Engineer: The starting design is a 113-residue nanobody against a type II toxin-antitoxin system RelE/ParE family toxin from a Chloroflexota bacterium.

Target: MPTQVDSSEAFDKESRRLNRRFPSLEAEIDRLTTQLEQDARPGVKLAGIGYEAYKVRLPNRSARRGKSGGFRVIYQEKSGRLVLLLLLYSKTERADIPNDVIIRVIEEFG

Starting nanobody: QVQLQESGGGLVQAGGSLRLSCAASGNISNINDMGWYRQAPGKEREFVAAILLTDLTVYADSVKGRFTISRDNAKNTVYLQMNSLKPEDTAVYYCASSSLDYWGQGTQVTVSS

Predicted complex (target, then binder):
């Protein structure tokens, strides 16, 4: 069976907000979803947090060159064949989320 | 440079309430997410609550249902409403940026039985 990809409410809310400003983001999320459904796990695995979670960078193809650090997605591989898109954020708006905060988000919403 | 200033601590009886404030000042354009941590005597500092992104809130299990974090963007202030306080909530409470690069000086909360 192909891997099922779901998204958290927090992810969906940020996706709607960021897509209004950066319309190319939808295509990047679609590309990521396709990779995950095909069992690729792009990005960097988060070490030492006790969960199978990854941080992946998506380019901001709506922004002018040199103006954006792109987007970050945190996703978690749940048991079985389920991946949850947990968090989405713009690096131009904020610093990376530290691992100890990511753990809390996973425990609350994962 | 960012300065974080906590206020609202004090002495309260068990079952009571307190509201902590954390005011941010300085070059705050890169401070989007804030959290509260606490440290009791002889214990390590522990996570209490954070407010992230647009309005995502997360809590330590020990305070869930009793504490509420909120944010007033117009005042650059984050609040921690603490209800149903217990003696084990006694600690110095610190606000911090989510990156943990900036910390306040702390405010003492003491819950008497």
């Amino acid at each position: 069976m192909p891997t099922q990809v779901d998204s958290s409410e927090a992810f969906d809310k940020e996706s709607r907000r960021l897509n209004r400003r950066f319309p190319s983001l939808e295509a990047e999320i679609d590309r990521l979803t396709t990779q995950l459904e095909q069992d690729a796990r792009p990005g960097v695995k988060l070490a030492g947090i006790g969960y199978e979670a990854y941080k992946v960078r998506l380019p901001n193809r709506s922004a002018r060159r040199g103006k954006s650090g792109g987007f970050r997605v945190i996703y978690q591989e749940k048991s079985g064949r389920l991946v949850l898109l947990l968090l989405l954020y713009s690096k131009t708006e904020r610093a990376d989320i530290p691992n100890d905060v990511i753990i809390r988000v996973i425990e609350e919403f994962g | 440079q960012v300065q974080l200033q906590e206020s609202g601590g004090g002495l309260v009886q068990a079952g009571g309430s307190l509201r902590l404030s954390c005011a941010a000042s300085g070059n705050i354009s890169n401070i989007n997410d804030m959290g509260w941590y606490r440290q009791a005597p002889g214990k390590e500092r522990e996570f209490v609550a954070a407010i992230l992104l647009t309005d995502l809130t997360v809590y330590a299990d020990s305070v869930k249902g009793r504490f509420t974090i909120s944010r007033d963007n117009a005042k650059n202030t984050v609040y921690l409403q603490m209800n149903s306080l217990k003696p084990e909530d006694t600690a110095v409470y610190y606000c911090a940026s989510s990156s943990l690069d900036y910390w306040g000086q702390g405010t003492q909360v003491t819950v008497s039985s």

How does it sit?

Analyst: All structures and binding effects here are computed estimates that experiments would have to confirm. Numbering runs sequentially along each chain, with no antibody scheme.

In CDR1, the binder's N32 hydrogen-bonds to the backbone of target E93, and D33 forms a salt bridge with target R94. In CDR2, L52, L56 and V58 cover a hydrophobic patch of target A10, V101, V105 and F109. Binder L53 lies against target E14 and R94, T54 hydrogen-bonds to E14, and D55 pairs with K13. From the framework, F47 rests on target R104 and K64 pairs with target E108. This is our first template, the design a candidate has to beat.

Engineer: Is predicted binding gained or reduced with S29D and D33W?

Analyst: Reduced. Binder S29 has no steady contact to lose, but tryptophan at 33 cannot keep the salt bridge to target R94. No reliable pose emerges, so neither substitution can be singled out.

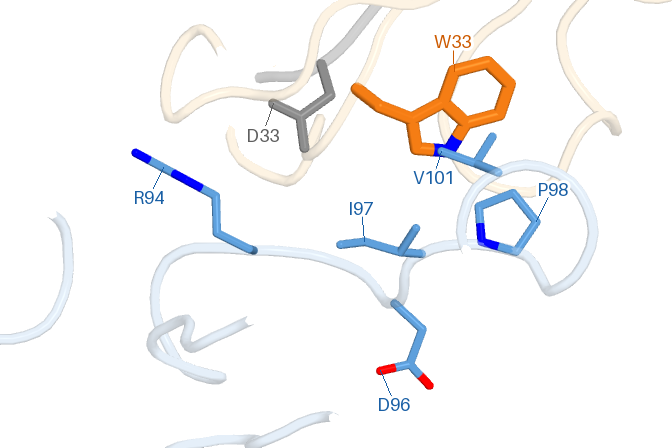
D33W near target R94, D96, I97, P98 and V101, with the old side chain gray, the new one orange and target residues blue. Each close-up shows one of several predicted models, with close polar atoms joined by dashes; the description keeps to bonds found in a majority of the models.

Engineer: How is modelled binding affected by N30D, D33W and T54E?

Analyst: Positively, and this becomes the template. Binder W33 lies across target I97, P98 and V101 and hydrogen-bonds to the D96 backbone. Its ring plausibly repays the lost salt bridge by covering nonpolar surface, though the previous candidate shows that it is no guarantee.

Binder D30 now meets target T92, while E54 gives up threonine's hydrogen bonds and only grazes target E14 and R17. Binder N32 switches to the backbone of target S90 and A95, Y37 bonds to target D100, and L53 leaves target E14 and R94.

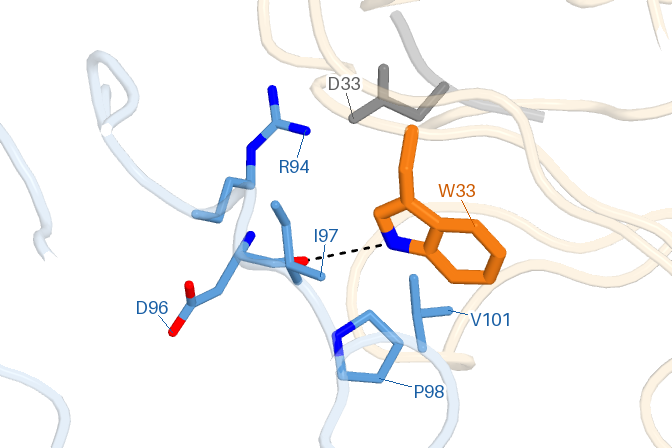
D33W beside target R94, D96, I97, P98 and V101.

Engineer: Say whether L52D with D55N hurts or helps predicted binding.

Analyst: Hurts, badly, leaving no dependable pose. Binder L52 sits among target I97, V101 and V105, where a charge is probably costly to bury. Neutral asparagine at 55 also cannot form the salt bridge to target K13.

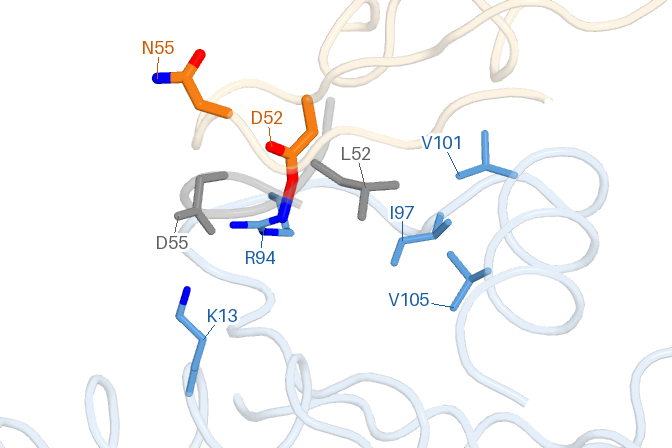
L52D and D55N with target K13, R94, I97, V101 and V105.

Engineer: Could L53P, V58K and Y102H cost the binder some grip?

Analyst: Yes, the predicted grip loosens sharply, and the placement is uncertain. In the template, binder L53 rests on target Y89, V58 on R104 and V105, and Y102 just brushes R94. Proline may distort CDR2, and lysine may be repelled by the target's R104.

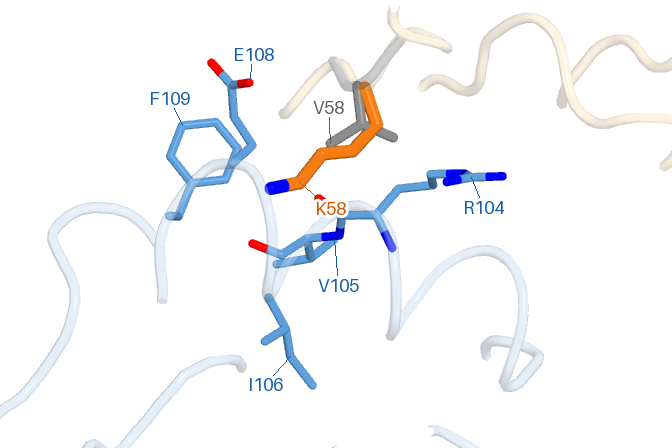
V58K laid onto the earlier pose, with target R104, V105, I106, E108 and F109.

Engineer: Are A50V, D55L and L100Y expected to increase affinity?

Analyst: No, a large decrease is expected. Binder L55 still touches target K13 but cannot pair with its charge, and Y100 loses leucine's contact with target P98. Binder V50 keeps target V101, while W33 loses it, perhaps through crowding. A new contact from binder L53 to target E14 apparently cannot compensate.

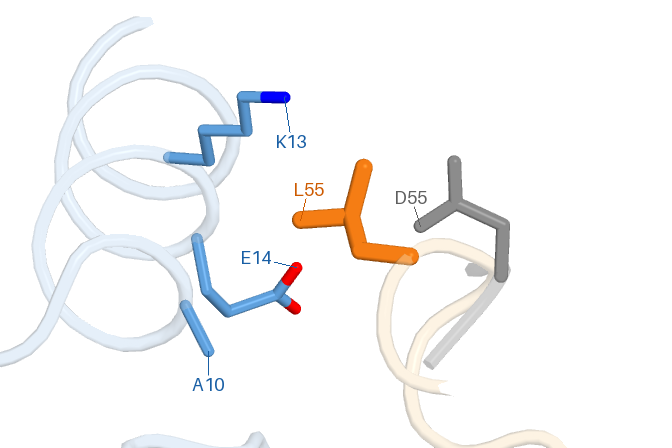
D55L beside target A10, K13 and E14.

Engineer: Does the model have binding gained or reduced with N27I, D30R and L100F?

Analyst: Reduced. Binder I27 loses a faint contact with target R94, R30 leaves T92 and only skims A95, and F100 trades P98 for a glancing touch on D100. Binder N32 gains target R94, but its hydrogen bond to S90 goes, as does W33's to D96. Arginine may be unwelcome so near the target's own R94.

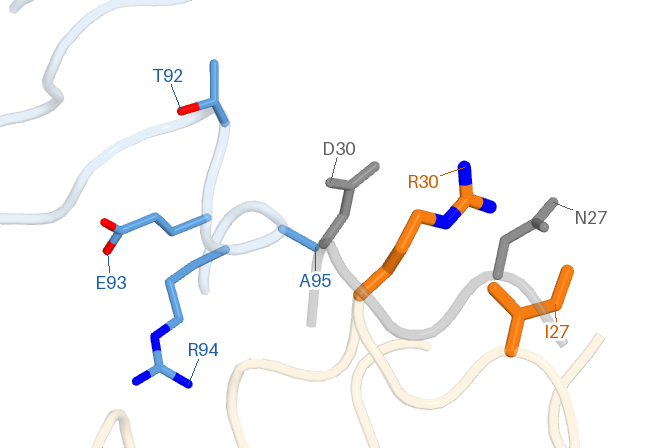
D30R and N27I with target T92, E93, R94 and A95.

Engineer: What do A50L and S99G do to computed binding?

Analyst: They weaken it greatly. Binder L50 still meets target V101, and G99 brushes P98 where serine brushed R94 and D96. Binder L52 gains target L87 and E54 pairs with R94, but W33 loses D96 and I97, and N32 loses its bond to S90. Extra bulk or a looser CDR3 may be unseating CDR1.

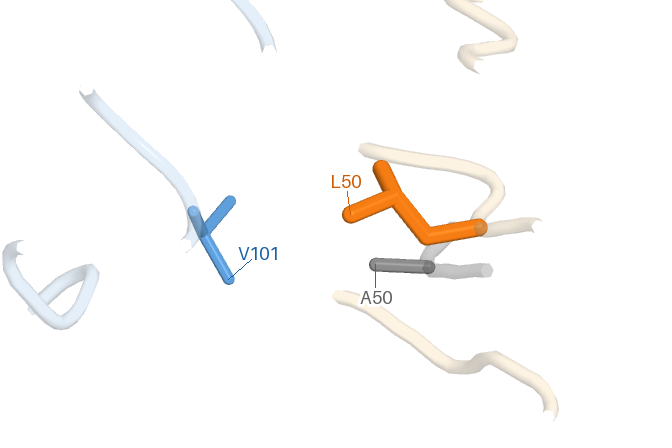
A50L beside target V101.

Engineer: Do S29D and N32V hurt or help in the prediction?

Analyst: They help, giving a new template. Binder V32 forgoes asparagine's hydrogen bonds to the target's S90 and A95 backbone and nestles against Y89 and A95, which suggests that nonpolar contact suits this spot. Binder D29, like serine, has no steady partner, while D61 gains a salt bridge to target R104. The credit cannot be divided.

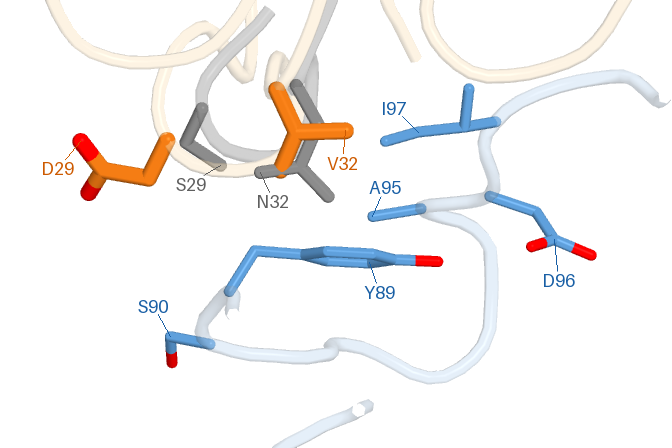
N32V and S29D with target Y89, S90, A95, D96 and I97.

Engineer: Could L52P and Y102F loosen the modelled grip?

Analyst: Yes, severely, and no convincing pose remains. Proline replaces the binder leucine lying against target I97, V101 and V105, and may bend its backbone. Phenylalanine lacks the hydroxyl of binder Y102, which in this template hydrogen-bonds to target R94.

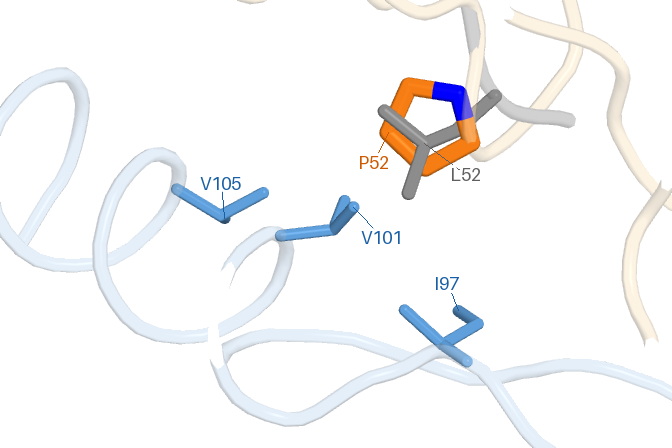
L52P with target I97, V101 and V105.

Engineer: Should we expect higher affinity from D30A and A50G?

Analyst: No, much lower, with the binder's placement unresolved. Alanine cannot make the side-chain hydrogen bond that binder D30 now offers target T92, and glycine removes the methyl resting on target V101. Either loss could matter.

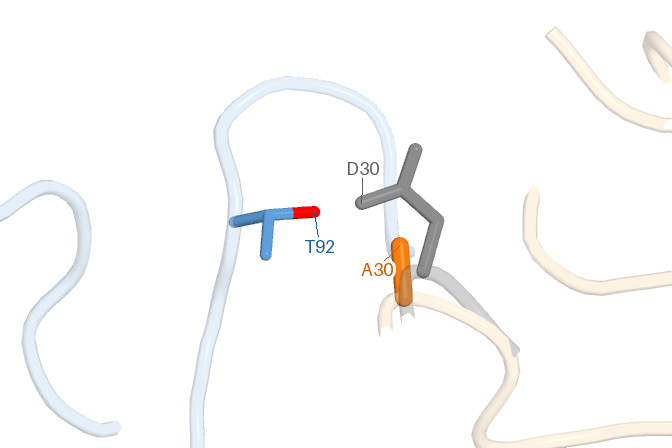
D30A laid onto the earlier pose beside target T92.

Engineer: Is computed binding gained or reduced with D30N, V32I and L100V?

Analyst: Neither; it's about the same, and the template stays. Binder N30 touches target T92 without the hydrogen bond. Binder I32 keeps Y89 and exchanges A95 for D96 and I97. The shorter V100 loses target P98, and A50 loses V101. These changes may be individually mild or may cancel.

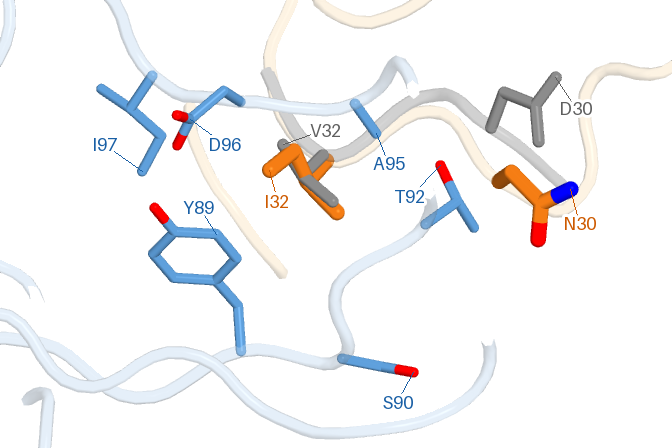
V32I and D30N with target Y89, S90, T92, A95, D96 and I97.

Engineer: How does predicted binding respond to A50N and S99Y?

Analyst: Very negatively, with no trustworthy pose. Asparagine puts a polar group where binder A50 meets the hydrophobic target V101. Binder S99 only skirts target R94, and a tyrosine ring may not fit beside that loop.

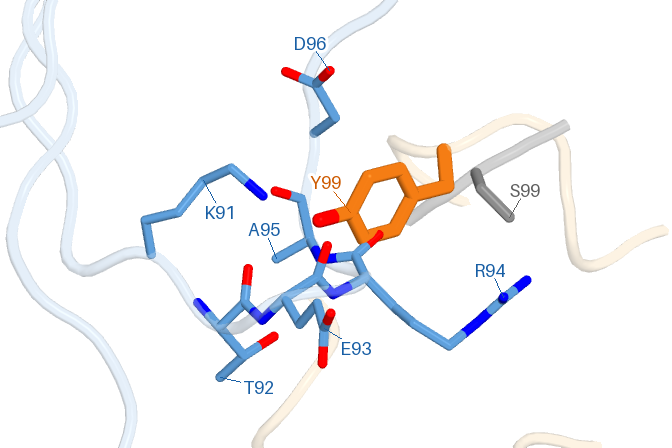
S99Y laid onto the earlier pose, with target K91, T92, E93, R94, A95 and D96.

Engineer: Say whether L52V and Y59F are predicted to hurt or help.

Analyst: They help, and both enter the template. The local contacts don't explain it: binder V52 only lightly touches target L87, I97, V101 and V105, F59 grazes R104 while losing tyrosine's faint touch on E108, and A50 eases off V101.

The gains lie elsewhere. Binder V32 reaches target D96, S98 hydrogen-bonds to the R94 backbone, and S99 bonds to D96. A smaller nonpolar residue at 52 may let CDR1 and CDR3 settle closer.

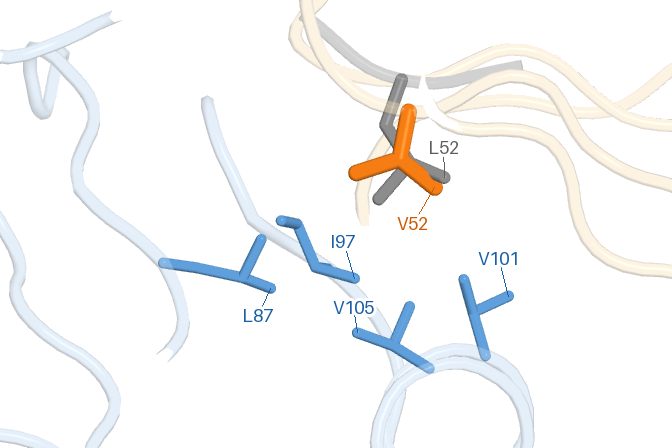
L52V with target L87, I97, V101 and V105.

Engineer: Might D30N, W33A and S99N cost some grip?

Analyst: Yes, the computed grip loosens greatly. Binder A33 loses all of tryptophan's contacts with target D96, I97, P98 and V101. Binder N30 loses R94 and the bond to T92, and Y102's bond to R94 goes too, although S98 and N99 bond to the target's D96 backbone. Since D30N appeared in a neutral candidate, the missing ring is the likeliest cause, though unproven.

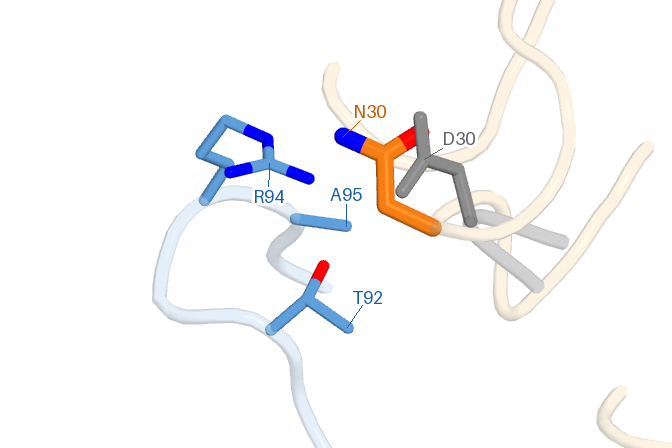
D30N beside target T92, R94 and A95.

Engineer: Is affinity expected to rise with D30Q, T57V and S98K?

Analyst: No, a steep fall is expected, and the pose is in doubt. Binder T57 scarcely reaches target F109, but D30 engages T92 and R94, and S98 bonds to the R94 backbone. Removing an acid and adding a long, positive lysine near that arginine probably suits it poorly.

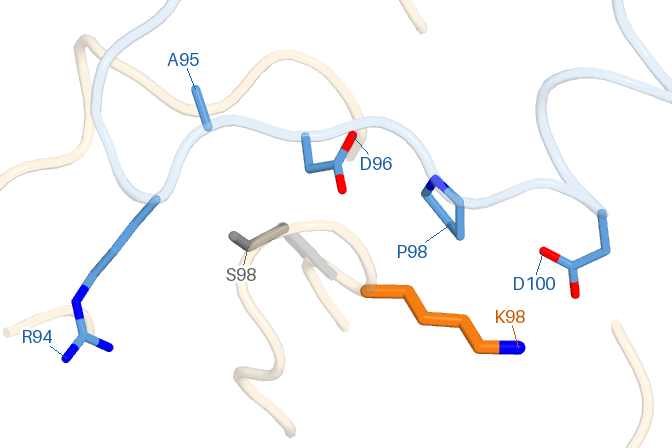
S98K laid onto the earlier pose, with target R94, A95, D96, P98 and D100.

Engineer: With D29E and L56F, is modelled binding gained or reduced?

Analyst: Reduced. Binder E29 brushes target T92 just as aspartate does. Binder F56 keeps A10 and F109 but exchanges V105 for K13. Binder V58 loses target F109, and S98 and S99 lose their hydrogen bonds, so the larger ring may shift the whole fit.

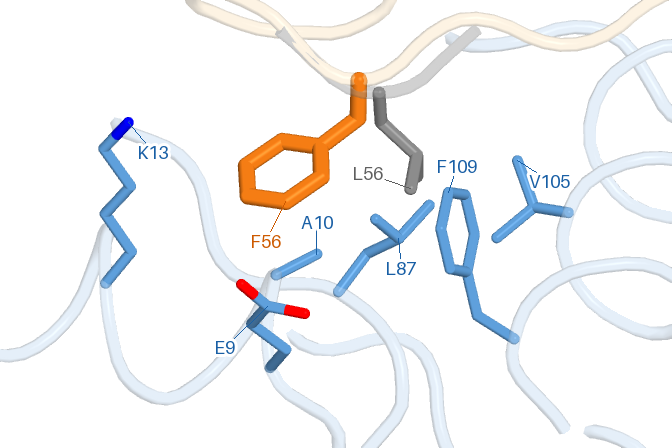
L56F with target E9, A10, K13, L87, V105 and F109.

Engineer: How is predicted binding affected by A50M, L56W and Y102R?

Analyst: Very negatively, and no clear pose is found. Methionine adds bulk near target V101, and tryptophan may overfill the space binder L56 occupies among A10, V105 and F109. Arginine at 102 swaps tyrosine's hydrogen bond to target R94 for likely repulsion.

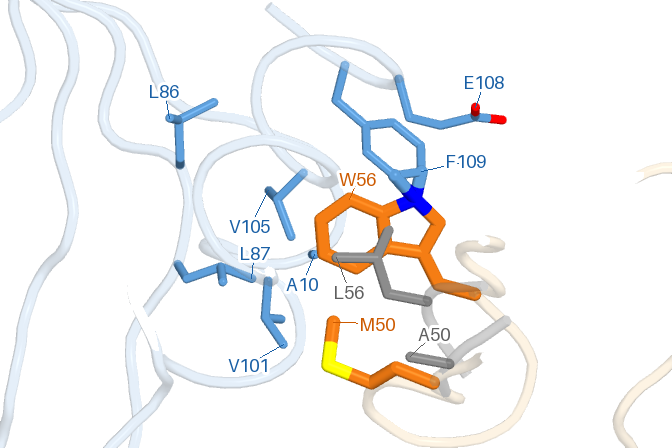
L56W and A50M with target A10, L86, L87, V101, V105, E108 and F109.

Engineer: By the model, do A50M and L53E hurt or help?

Analyst: They hurt a great deal, and the binder adopts a different pose. Binder M50 presses on target V101, which alanine only grazes, while E53 has no steady partner. A charged side chain is probably a poor replacement for leucine against the target's Y89 ring.

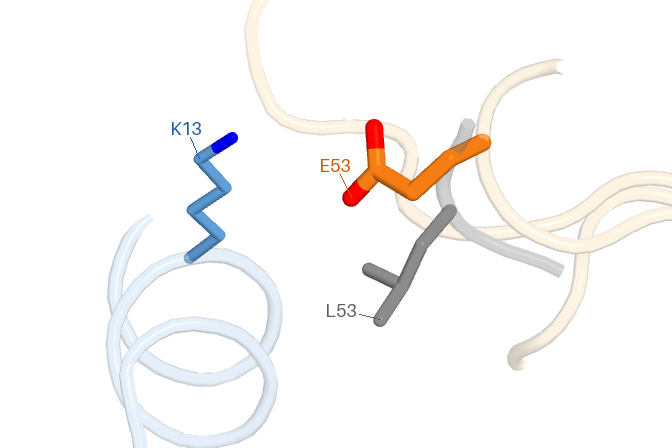
L53E with target K13, the old binder laid onto the new pose.

Engineer: Could F59W and S99R weaken the predicted grip?

Analyst: Yes, considerably. Binder W59 still only grazes target R104. Binder R99 abandons serine's hydrogen bond to target D96 and lies against R94, putting like charges together. Binder S98 and Y102 lose their bonds to R94, and V32 loses D96, which points to a disturbed fit along this loop.

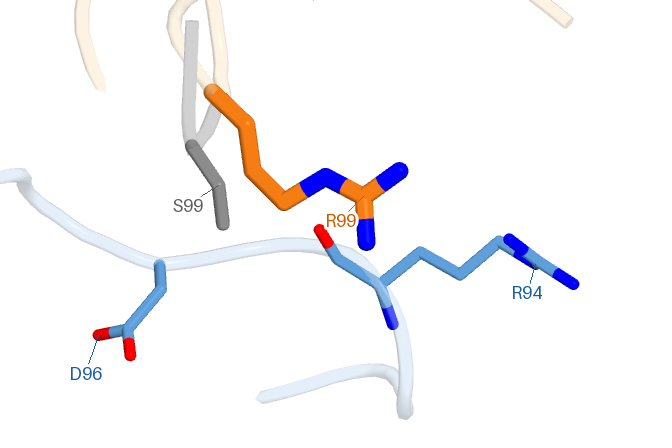
S99R beside target R94 and D96.

Engineer: Which design comes out best overall?

Analyst: The template carrying S29D, N30D, N32V, D33W, L52V, T54E and Y59F. It is predicted to bind far better than the start, with a confidently modelled interface.

Final nanobody: QVQLQESGGGLVQAGGSLRLSCAASGNIDDIVWMGWYRQAPGKEREFVAAIVLEDLTVFADSVKGRFTISRDNAKNTVYLQMNSLKPEDTAVYYCASSSLDYWGQGTQVTVSS

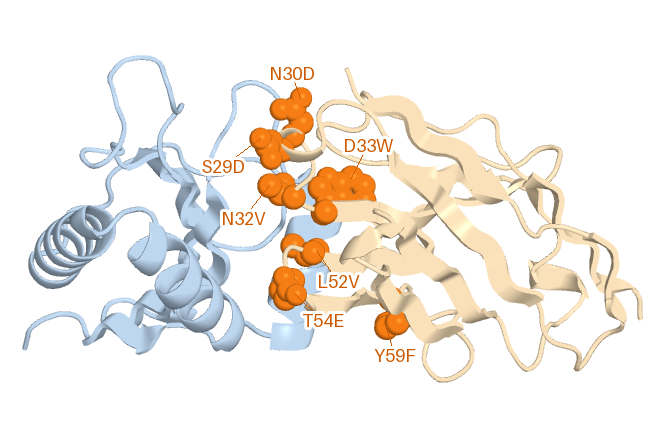
The final complex, with the target pale blue, the binder pale orange and side chains that differ from the start as orange spheres.

Engineer: So what does this target want from a binder?

Analyst: Substitutions always come in groups here, so rules for single positions are inferences. The predictions favor a nonpolar centre: tryptophan at binder 33 over target I97, P98 and V101, valine or perhaps isoleucine at 32 and leucine at 53 against Y89, and a compact valine at 52. Binder L56 and V58 cover target V105 and F109, L100 meets P98, and F47 rests on R104.

Around that centre they favor matched polar groups. Binder D30, the small serines at 98 and 99, and Y102 hydrogen-bond along the target's loop from T92 to D96. Binder Y37 bonds to target D100, while D55 and K64 pair with target K13 and E108.

They disfavor positive charges near target R94 or R104, acids or proline at binder 52 and 53, aromatic bulk at 56, and losing the acid at 55. Alanine looks safest at 50, since every candidate replacing it, whether with something larger or smaller, is predicted to bind far worse.